Side-chain swaps in a minibinder against a Pyrobaculum transcription factor

The target was a transcription initiation factor IIB family protein from Pyrobaculum sp.

Target sequence: MHGRERRLVKIGGEIRRVKGCTGLPQSVAEEAEALVKKYFDVVGGFPAEVVAVAVLWTAAKAAGAPRPLEDFLKCSKAEERRVRRVAWRLKEVMRLGRRPSVEDYVKTLAARVNLPASIVKAAVELLERNRRVLAGKNPWVSAAVALWLASFKKLGPLSSRPPRLFQAWRR

Starting binder sequence: SPAEEFERVNNAIFSLLEEQGDLFDREGIEALAEDVEEYLREIEERLPSMSPERRREAEEMVRAGYEFLRRLRERL

Predicted starting complex, target first:
Amino acid sequence: MHGRERRLVKIGGEIRRVKGCTGLPQSVAEEAEALVKKYFDVVGGFPAEVVAVAVLWTAAKAAGAPRPLEDFLKCSKAEERRVRRVAWRLKEVMRLGRRPSVEDYVKTLAARVNLPASIVKAAVELLERNRRVLAGKNPWVSAAVALWLASFKKLGPLSSRPPRLFQAWRR
Amino acid sequence: SPAEEFERVNNAIFSLLEEQGDLFDREGIEALAEDVEEYLREIEERLPSMSPERRREAEEMVRAGYEFLRRLRERL
């Protein structure tokens, strides 16, 4: 049992602890765990205490019983700013109503820093061309690396080979 | 300008890595840093063949890239 399963167990433990402290129904905690599983590539990388609060807060809203974030933060050492960051990312992906594409990750990150559409397009093309070697990697990091590489578009390609960043270890 | 756009991208990547630092183990961060450095070295090898205007822009991008690299490695 490695990275993903270990992370799921740790986050699940935090969800149950915060659920108990806040008095939320078991059904909300079950939905929160389902959100972690479904959107693991979005949230699984943040500290477990941060993820637990973000998904519980979101699940409570979805159940029609929204509660102030402060109620959850009183039950956690999670930093409010980080929780809001995770919840925002989760909300953006959920707004789509479908599994996120590479374009969705690139656009979301690029919008935060107001990047031109030409850089966004180049980054998406890089990710599409390298889908096979990028399978299983953190999609936010992949999008950030693609945007970094696309910045050199104005200087021209530096190598005809695929970028080493996208050929990173999977073996 | 191209250099300003690159600096904004670097700041976005730094912000992302700051948010996700608990996910990346040391080996993951080292791999990213190594690849960034390789690309910066490729740009540096091209500098003498660039026009003066393009070279100055590339030098600014390289400087920003090495600063990003330095900040990245501080987290190891």

Every structure and outcome here reflects a computer model's view of the interface, not a laboratory measurement.

1. With p.Glu5Arg + p.Leu16Val + p.Asp35Tyr, the binder's engagement was predicted to be roughly preserved. Binder residue 5 lost its salt bridge to target Lys154, Val16 added target Arg112 and Trp140, and Tyr35 reached target Val145 and Leu149. The pose shifted, taking binder Val9 and Ile13 off target Trp148, so gains and losses may have cancelled. The starting design remained the parent sequence, the best so far and the basis for the next variant.

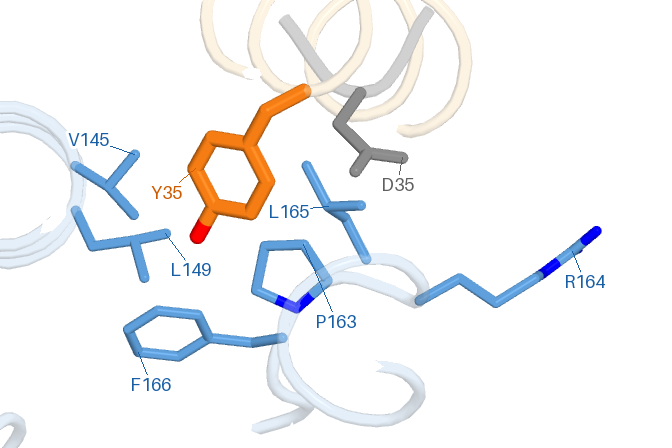
The p.Asp35Tyr swap near target Val145, Leu149 and Leu165, with the old side chain gray, the new one orange and target residues blue. Only one of the repeated predictions is pictured each time, with dashes for its possible hydrogen bonds; some don't hold up in repeat predictions, and the text doesn't count them.

2. The verdict on p.Leu32Phe was better predicted binding. In the binder's second helix, Leu32 had only grazed target Val145 and Leu165, whereas phenylalanine rested against both and reached Trp148. The larger ring probably filled hydrophobic space that leucine had left open. This swap was carried forward.

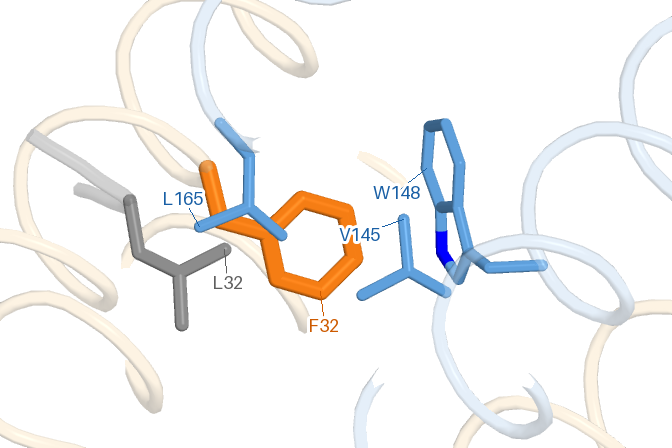
The p.Leu32Phe swap among target Val145, Trp148 and Leu165.

3. The model estimated that p.Tyr39Met + p.Leu40Phe + p.Arg46Ile diminished binding. Binder residues 39 and 40 kept their partners, including target Phe152, but Ile46 could not make arginine's hydrogen bond to the backbone of target Pro157. That loss may have mattered, although no swap was tested alone. None was kept.

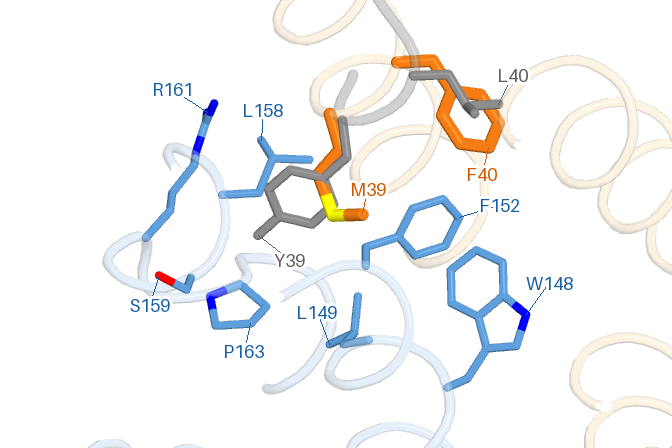
The p.Tyr39Met + p.Leu40Phe swaps beside target Trp148, Leu149, Phe152 and Leu158.

4. Against the target, the p.Asp35Gly form was predicted to outperform the parent sequence. Binder Asp35 had formed a salt bridge and a hydrogen bond with target Arg164, while glycine merely brushed target Leu165. The pose moved, and salt bridges from binder Glu5 and Glu34 also disappeared. These contacts did not explain the gain, though removing the side chain perhaps let the helix settle more comfortably. Gly35 was retained.

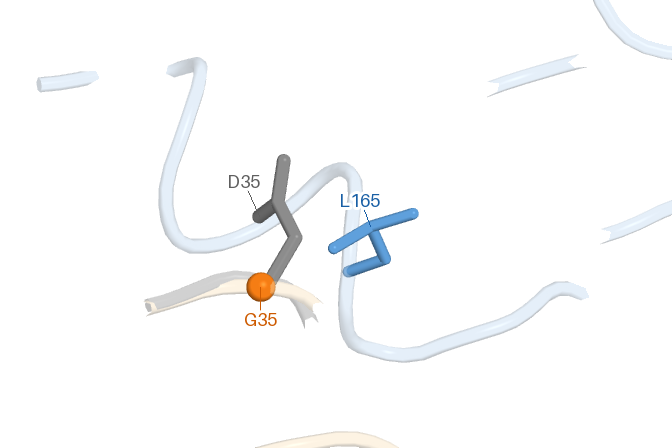
The p.Asp35Gly swap near target Leu165, with the old binder laid onto the new pose.

5. The modelled interface for p.Phe68Leu was likely worse than that of the parent sequence. Both side chains reached target Trp148 from the binder's third helix. An aromatic ring may have covered the tryptophan better than the smaller leucine could, and Phe68 stayed.

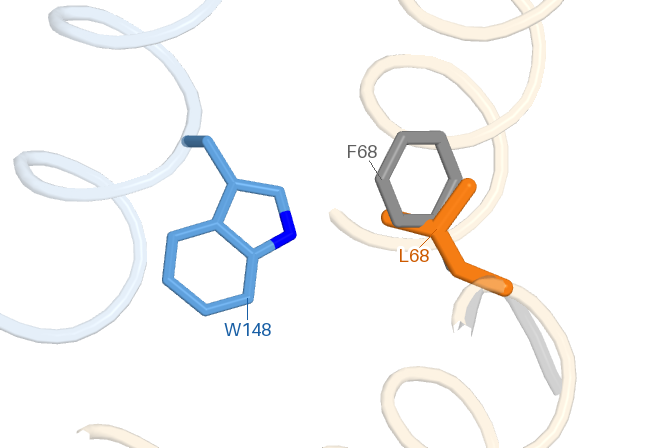
The p.Phe68Leu swap beside target Trp148, with the old binder overlaid on the new pose.

6. When the binder took on p.Leu23Glu + p.Phe24Pro + p.Gly35Asp, its predicted engagement was impaired. Binder loop residues 23 and 24 lost their hold on target Leu109, Asn138, Trp140 and Val141, and the pose shifted as Asp35 returned to target Arg164. Stripping the loop of hydrophobic contacts plausibly hurt, but this variant also undid the helpful glycine swap. It was discarded.

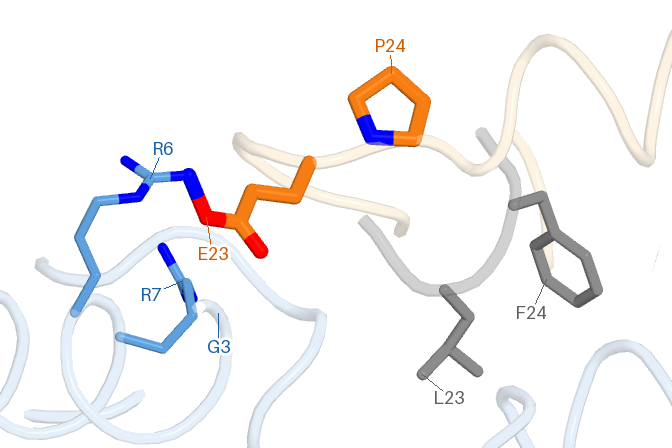
The p.Leu23Glu + p.Phe24Pro swaps with target Gly3, Arg6 and Arg7, the old binder laid onto the new pose.

7. The story with p.Asn10Val + p.Ala12Tyr + p.Arg46Tyr was far worse predicted binding. In the parent sequence, Asn10 had hydrogen-bonded to target Trp148, Ala12 had sat against target Val113, and Arg46 had lain near the like-charged target Arg161. The variant could not be placed reliably, so crowding by Tyr12 was only a guess at the cause. The swaps were dropped.

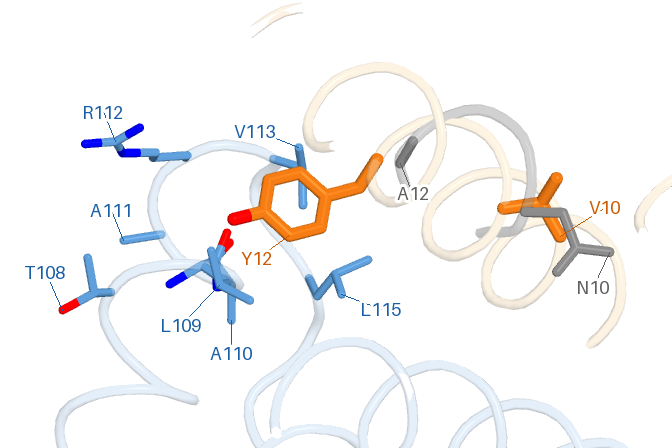
The p.Asn10Val + p.Ala12Tyr swaps near target Leu109, Arg112 and Val113, with the variant laid onto the earlier pose.

8. The p.Phe24Pro + p.Val36Leu + p.Tyr39Arg form fared far worse than the parent sequence in the prediction. Binder Phe24 had touched target Trp140 and Val141, while binder Val36 and Tyr39 had shared target Trp148. No trustworthy arrangement emerged for the variant, which was set aside. Losing aromatic side chains from separate hydrophobic patches was a possible cause.

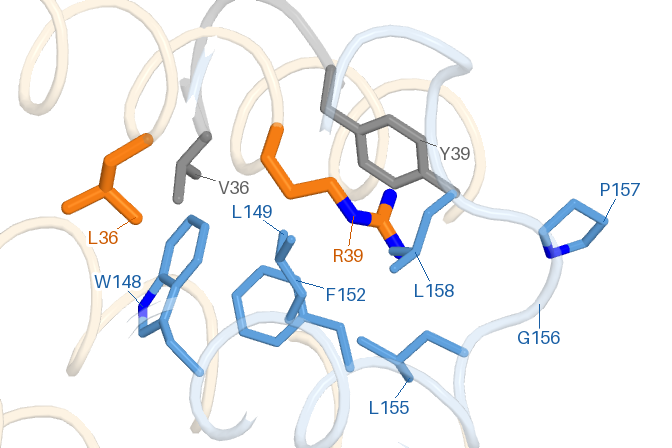
The p.Val36Leu + p.Tyr39Arg swaps with target Trp148, Leu149 and Phe152.

9. By the model's estimate, p.Phe6Met + p.Leu16Ile + p.Arg54Tyr weakened binding. Binder residue 6 lost target Leu155, residue 16 traded target Arg112 for Trp140, and residue 54 gave up a hydrogen bond to the backbone of target Pro157 to lie against Lys154. Binder Ile43 also left target Leu158. The blame could not be divided, and the parent sequence stood.

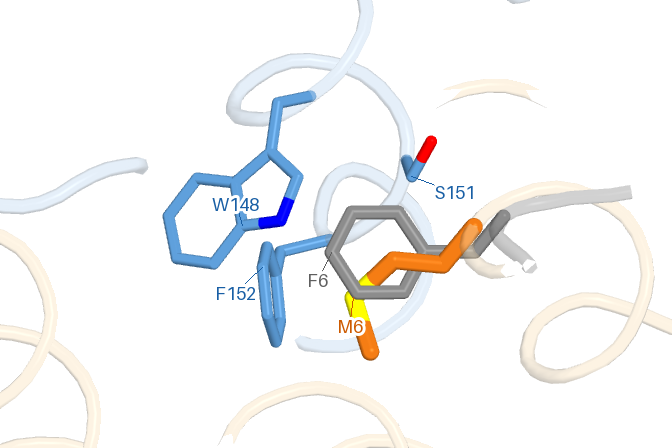
The p.Phe6Met swap by target Trp148, Ser151 and Phe152, with the old binder overlaid on the new pose.

10. For p.Asp22Thr, the computed interface was likely poorer than that of the parent sequence. Binder loop residue Asp22 had lacked a steady partner, whereas threonine hydrogen-bonded to target Glu70. The contacts left the decline unexplained, and the swap was rejected.

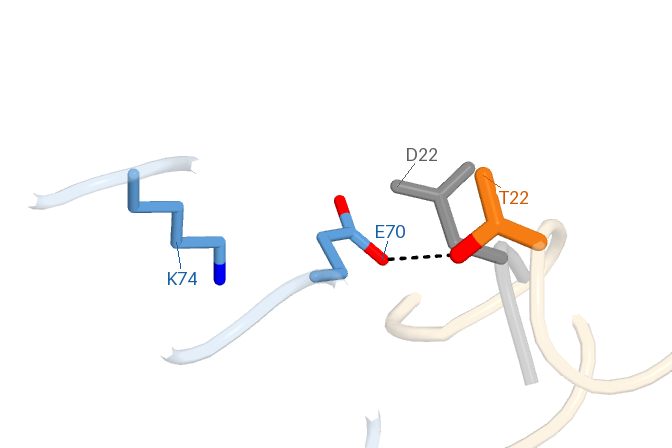
The p.Asp22Thr swap near target Glu70 and Lys74.

11. Once the binder carried p.Glu42Asp, its engagement was expected to be about the same. Binder Glu42 had leaned on target Arg164, and the shorter aspartate formed a salt bridge with target Arg161 instead. One arginine partner apparently served as well as another, and Glu42 remained.

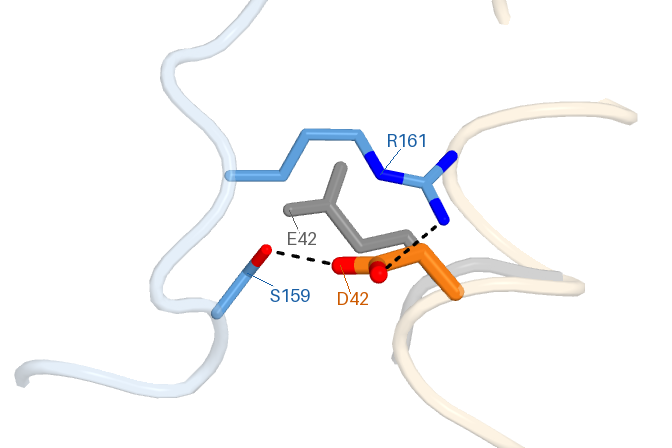
The p.Glu42Asp swap near target Ser159 and Arg161, with the old binder laid onto the new pose.

12. The upshot for p.Ala58Glu was weaker predicted binding. In the binder's third helix, Ala58 had skimmed target Pro157. Glutamate scarcely reached target Phe152, and binder Ile43 lost target Leu158. A charge was probably unwelcome beside this nonpolar patch, and alanine stayed.

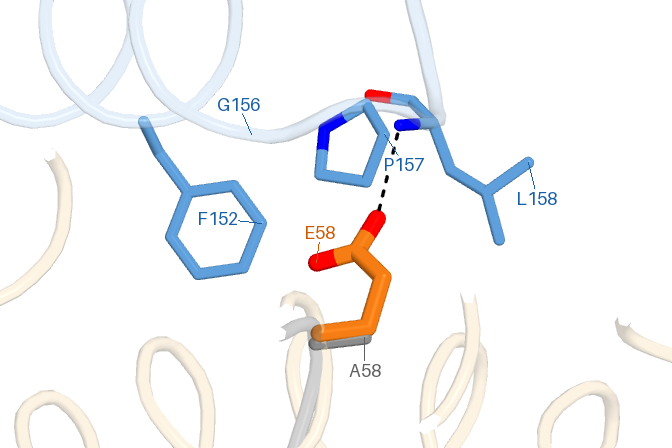
The p.Ala58Glu swap near target Phe152, Pro157 and Leu158, with the old binder overlaid on the new pose.

13. The model estimated that p.Ala58Met left binding essentially unchanged. Binder Met58 settled against target Phe152 and Leu155, extending well beyond alanine's light touch on Pro157. This suggested that glutamate's problem had been charge more than size. The added contacts brought no clear benefit, and the swap was not adopted.

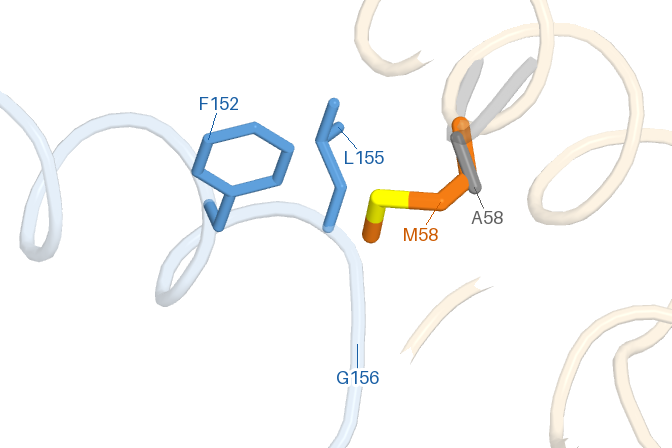
The p.Ala58Met swap beside target Phe152 and Leu155, with the old binder laid onto the new pose.

14. Against the target, the p.Glu5Asp + p.Leu16Met + p.Gln20His form was computed to perform better than the parent sequence. Binder residue 5 moved from target Leu155 to Pro116 and Ile119, Met16 added target Trp140 while keeping Leu109 and Arg112, and residue 20 exchanged target Arg112 for Trp88. Binder Ser15 gained a hydrogen bond to target Arg112, while binder Asn10 lost its bond to target Trp148. Flexible methionine and the histidine ring may have suited their tryptophan neighbours, but no swap could be credited alone. All were carried forward.

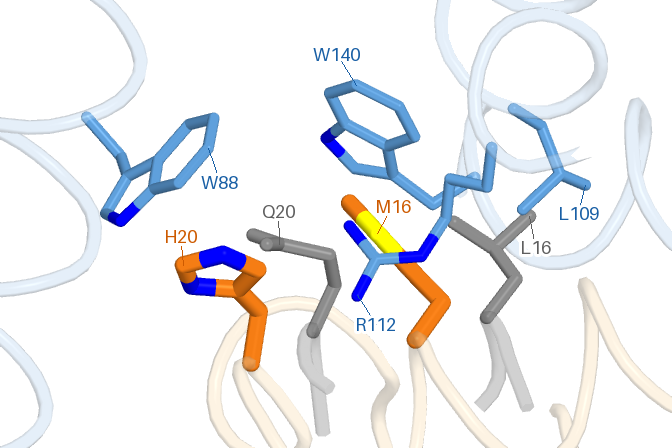
The p.Leu16Met + p.Gln20His swaps among target Trp88, Leu109, Arg112 and Trp140, with the old binder overlaid on the new pose.

15. The predicted interface for p.Phe32His likely fell short of the parent sequence's. Binder Phe32 had lain against target Ala144, Val145 and Trp148. Histidine instead met target Leu165 and hydrogen-bonded to Trp169. That bond apparently could not repay the lost hydrophobic packing, so Phe32 was kept.

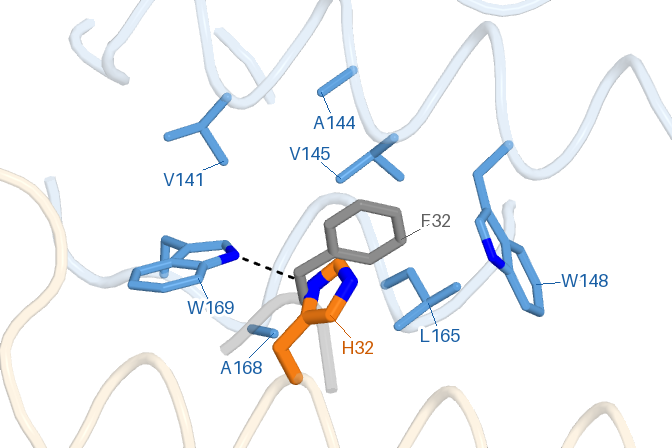
The p.Phe32His swap among target Ala144, Val145, Trp148, Leu165 and Trp169.

16. With p.Val36Ala in the binder, modelled engagement was largely preserved. The smaller side chain kept target Trp148 but lost Leu165, while binder Arg46 and Met50 picked up target Leu158. These adjustments may have offset each other, and the parent sequence was unchanged.

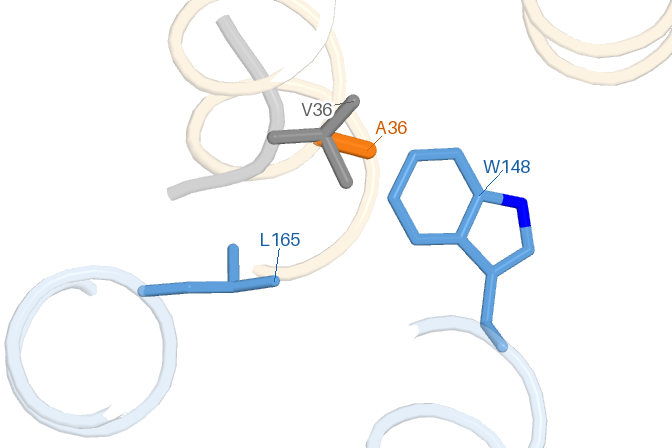
The p.Val36Ala swap beside target Trp148 and Leu165.

17. The verdict on p.Val9Ile was far weaker predicted binding. This residue in the binder's first helix kept target Leu115 and Leu147 but lost Ser151. The pose shifted, separating binder Pro2, Met16 and Asp25 from target Leu155, Arg112 and Asn138, respectively. One extra carbon in a tight site seemed enough to disturb distant contacts. Val9 stayed.

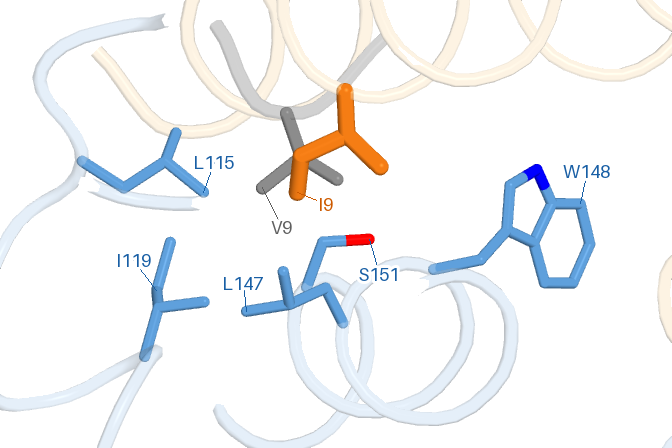
The p.Val9Ile swap among target Leu115, Leu147 and Ser151.

18. The model estimated that p.Ile13Thr reduced binding. Binder Ile13 had nestled against target Ala144 and Trp148, whereas threonine only just reached Ala144, and binder Val9 lost target Ser151. The smaller, polar side chain probably left this hydrophobic surface poorly covered. The swap was not kept.

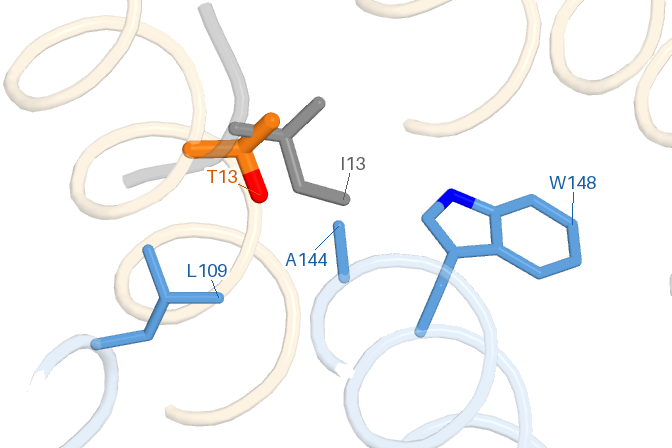
The p.Ile13Thr swap near target Leu109, Ala144 and Trp148.

The best design overall carried p.Glu5Asp + p.Leu16Met + p.Gln20His + p.Leu32Phe + p.Asp35Gly. It was predicted to bind far better than the starting design, and its interface was modelled with confidence.

Final binder sequence: SPAEDFERVNNAIFSMLEEHGDLFDREGIEAFAEGVEEYLREIEERLPSMSPERRREAEEMVRAGYEFLRRLRERL

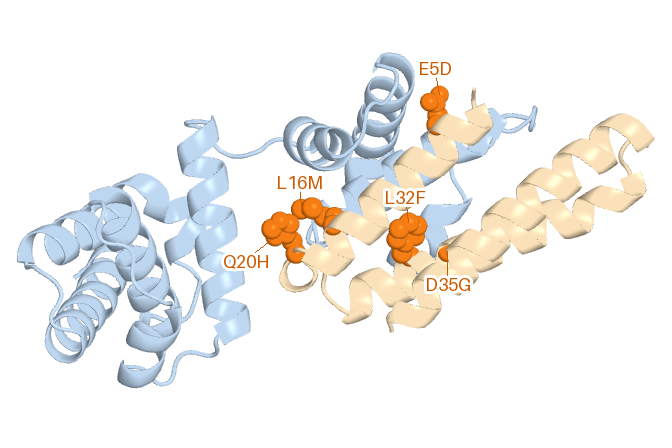
The final complex, with the target pale blue, the binder pale orange and side chains that differ from the start as orange spheres.

The predictions favored a closely fitted hydrophobic face around target Trp148 and Phe152. Single swaps gave the firmest lessons: phenylalanine at binder positions 32 and 68 and isoleucine at 13, all meeting target Trp148, and a compact valine at 9 against target Leu115 and Leu147. Glycine was preferred to aspartate at binder position 35, for reasons the contacts did not reveal.

Combined swaps gave more tentative support to aromatic binder Phe6 and Tyr39 at target Phe152, to nonpolar binder Leu23 and Phe24 at target Trp140, and to binder Asp5, Met16 and His20 as a set. The binder tolerated alanine at 36, aspartate at 42 and methionine at 58.

The predictions argued against extra bulk at binder position 9, polar replacements at 13 or 32, a negative charge at 58, threonine at 22 and, less certainly, proline at 24. Overall, they favored keeping a snug nonpolar fit over gaining a hydrogen bond at its expense.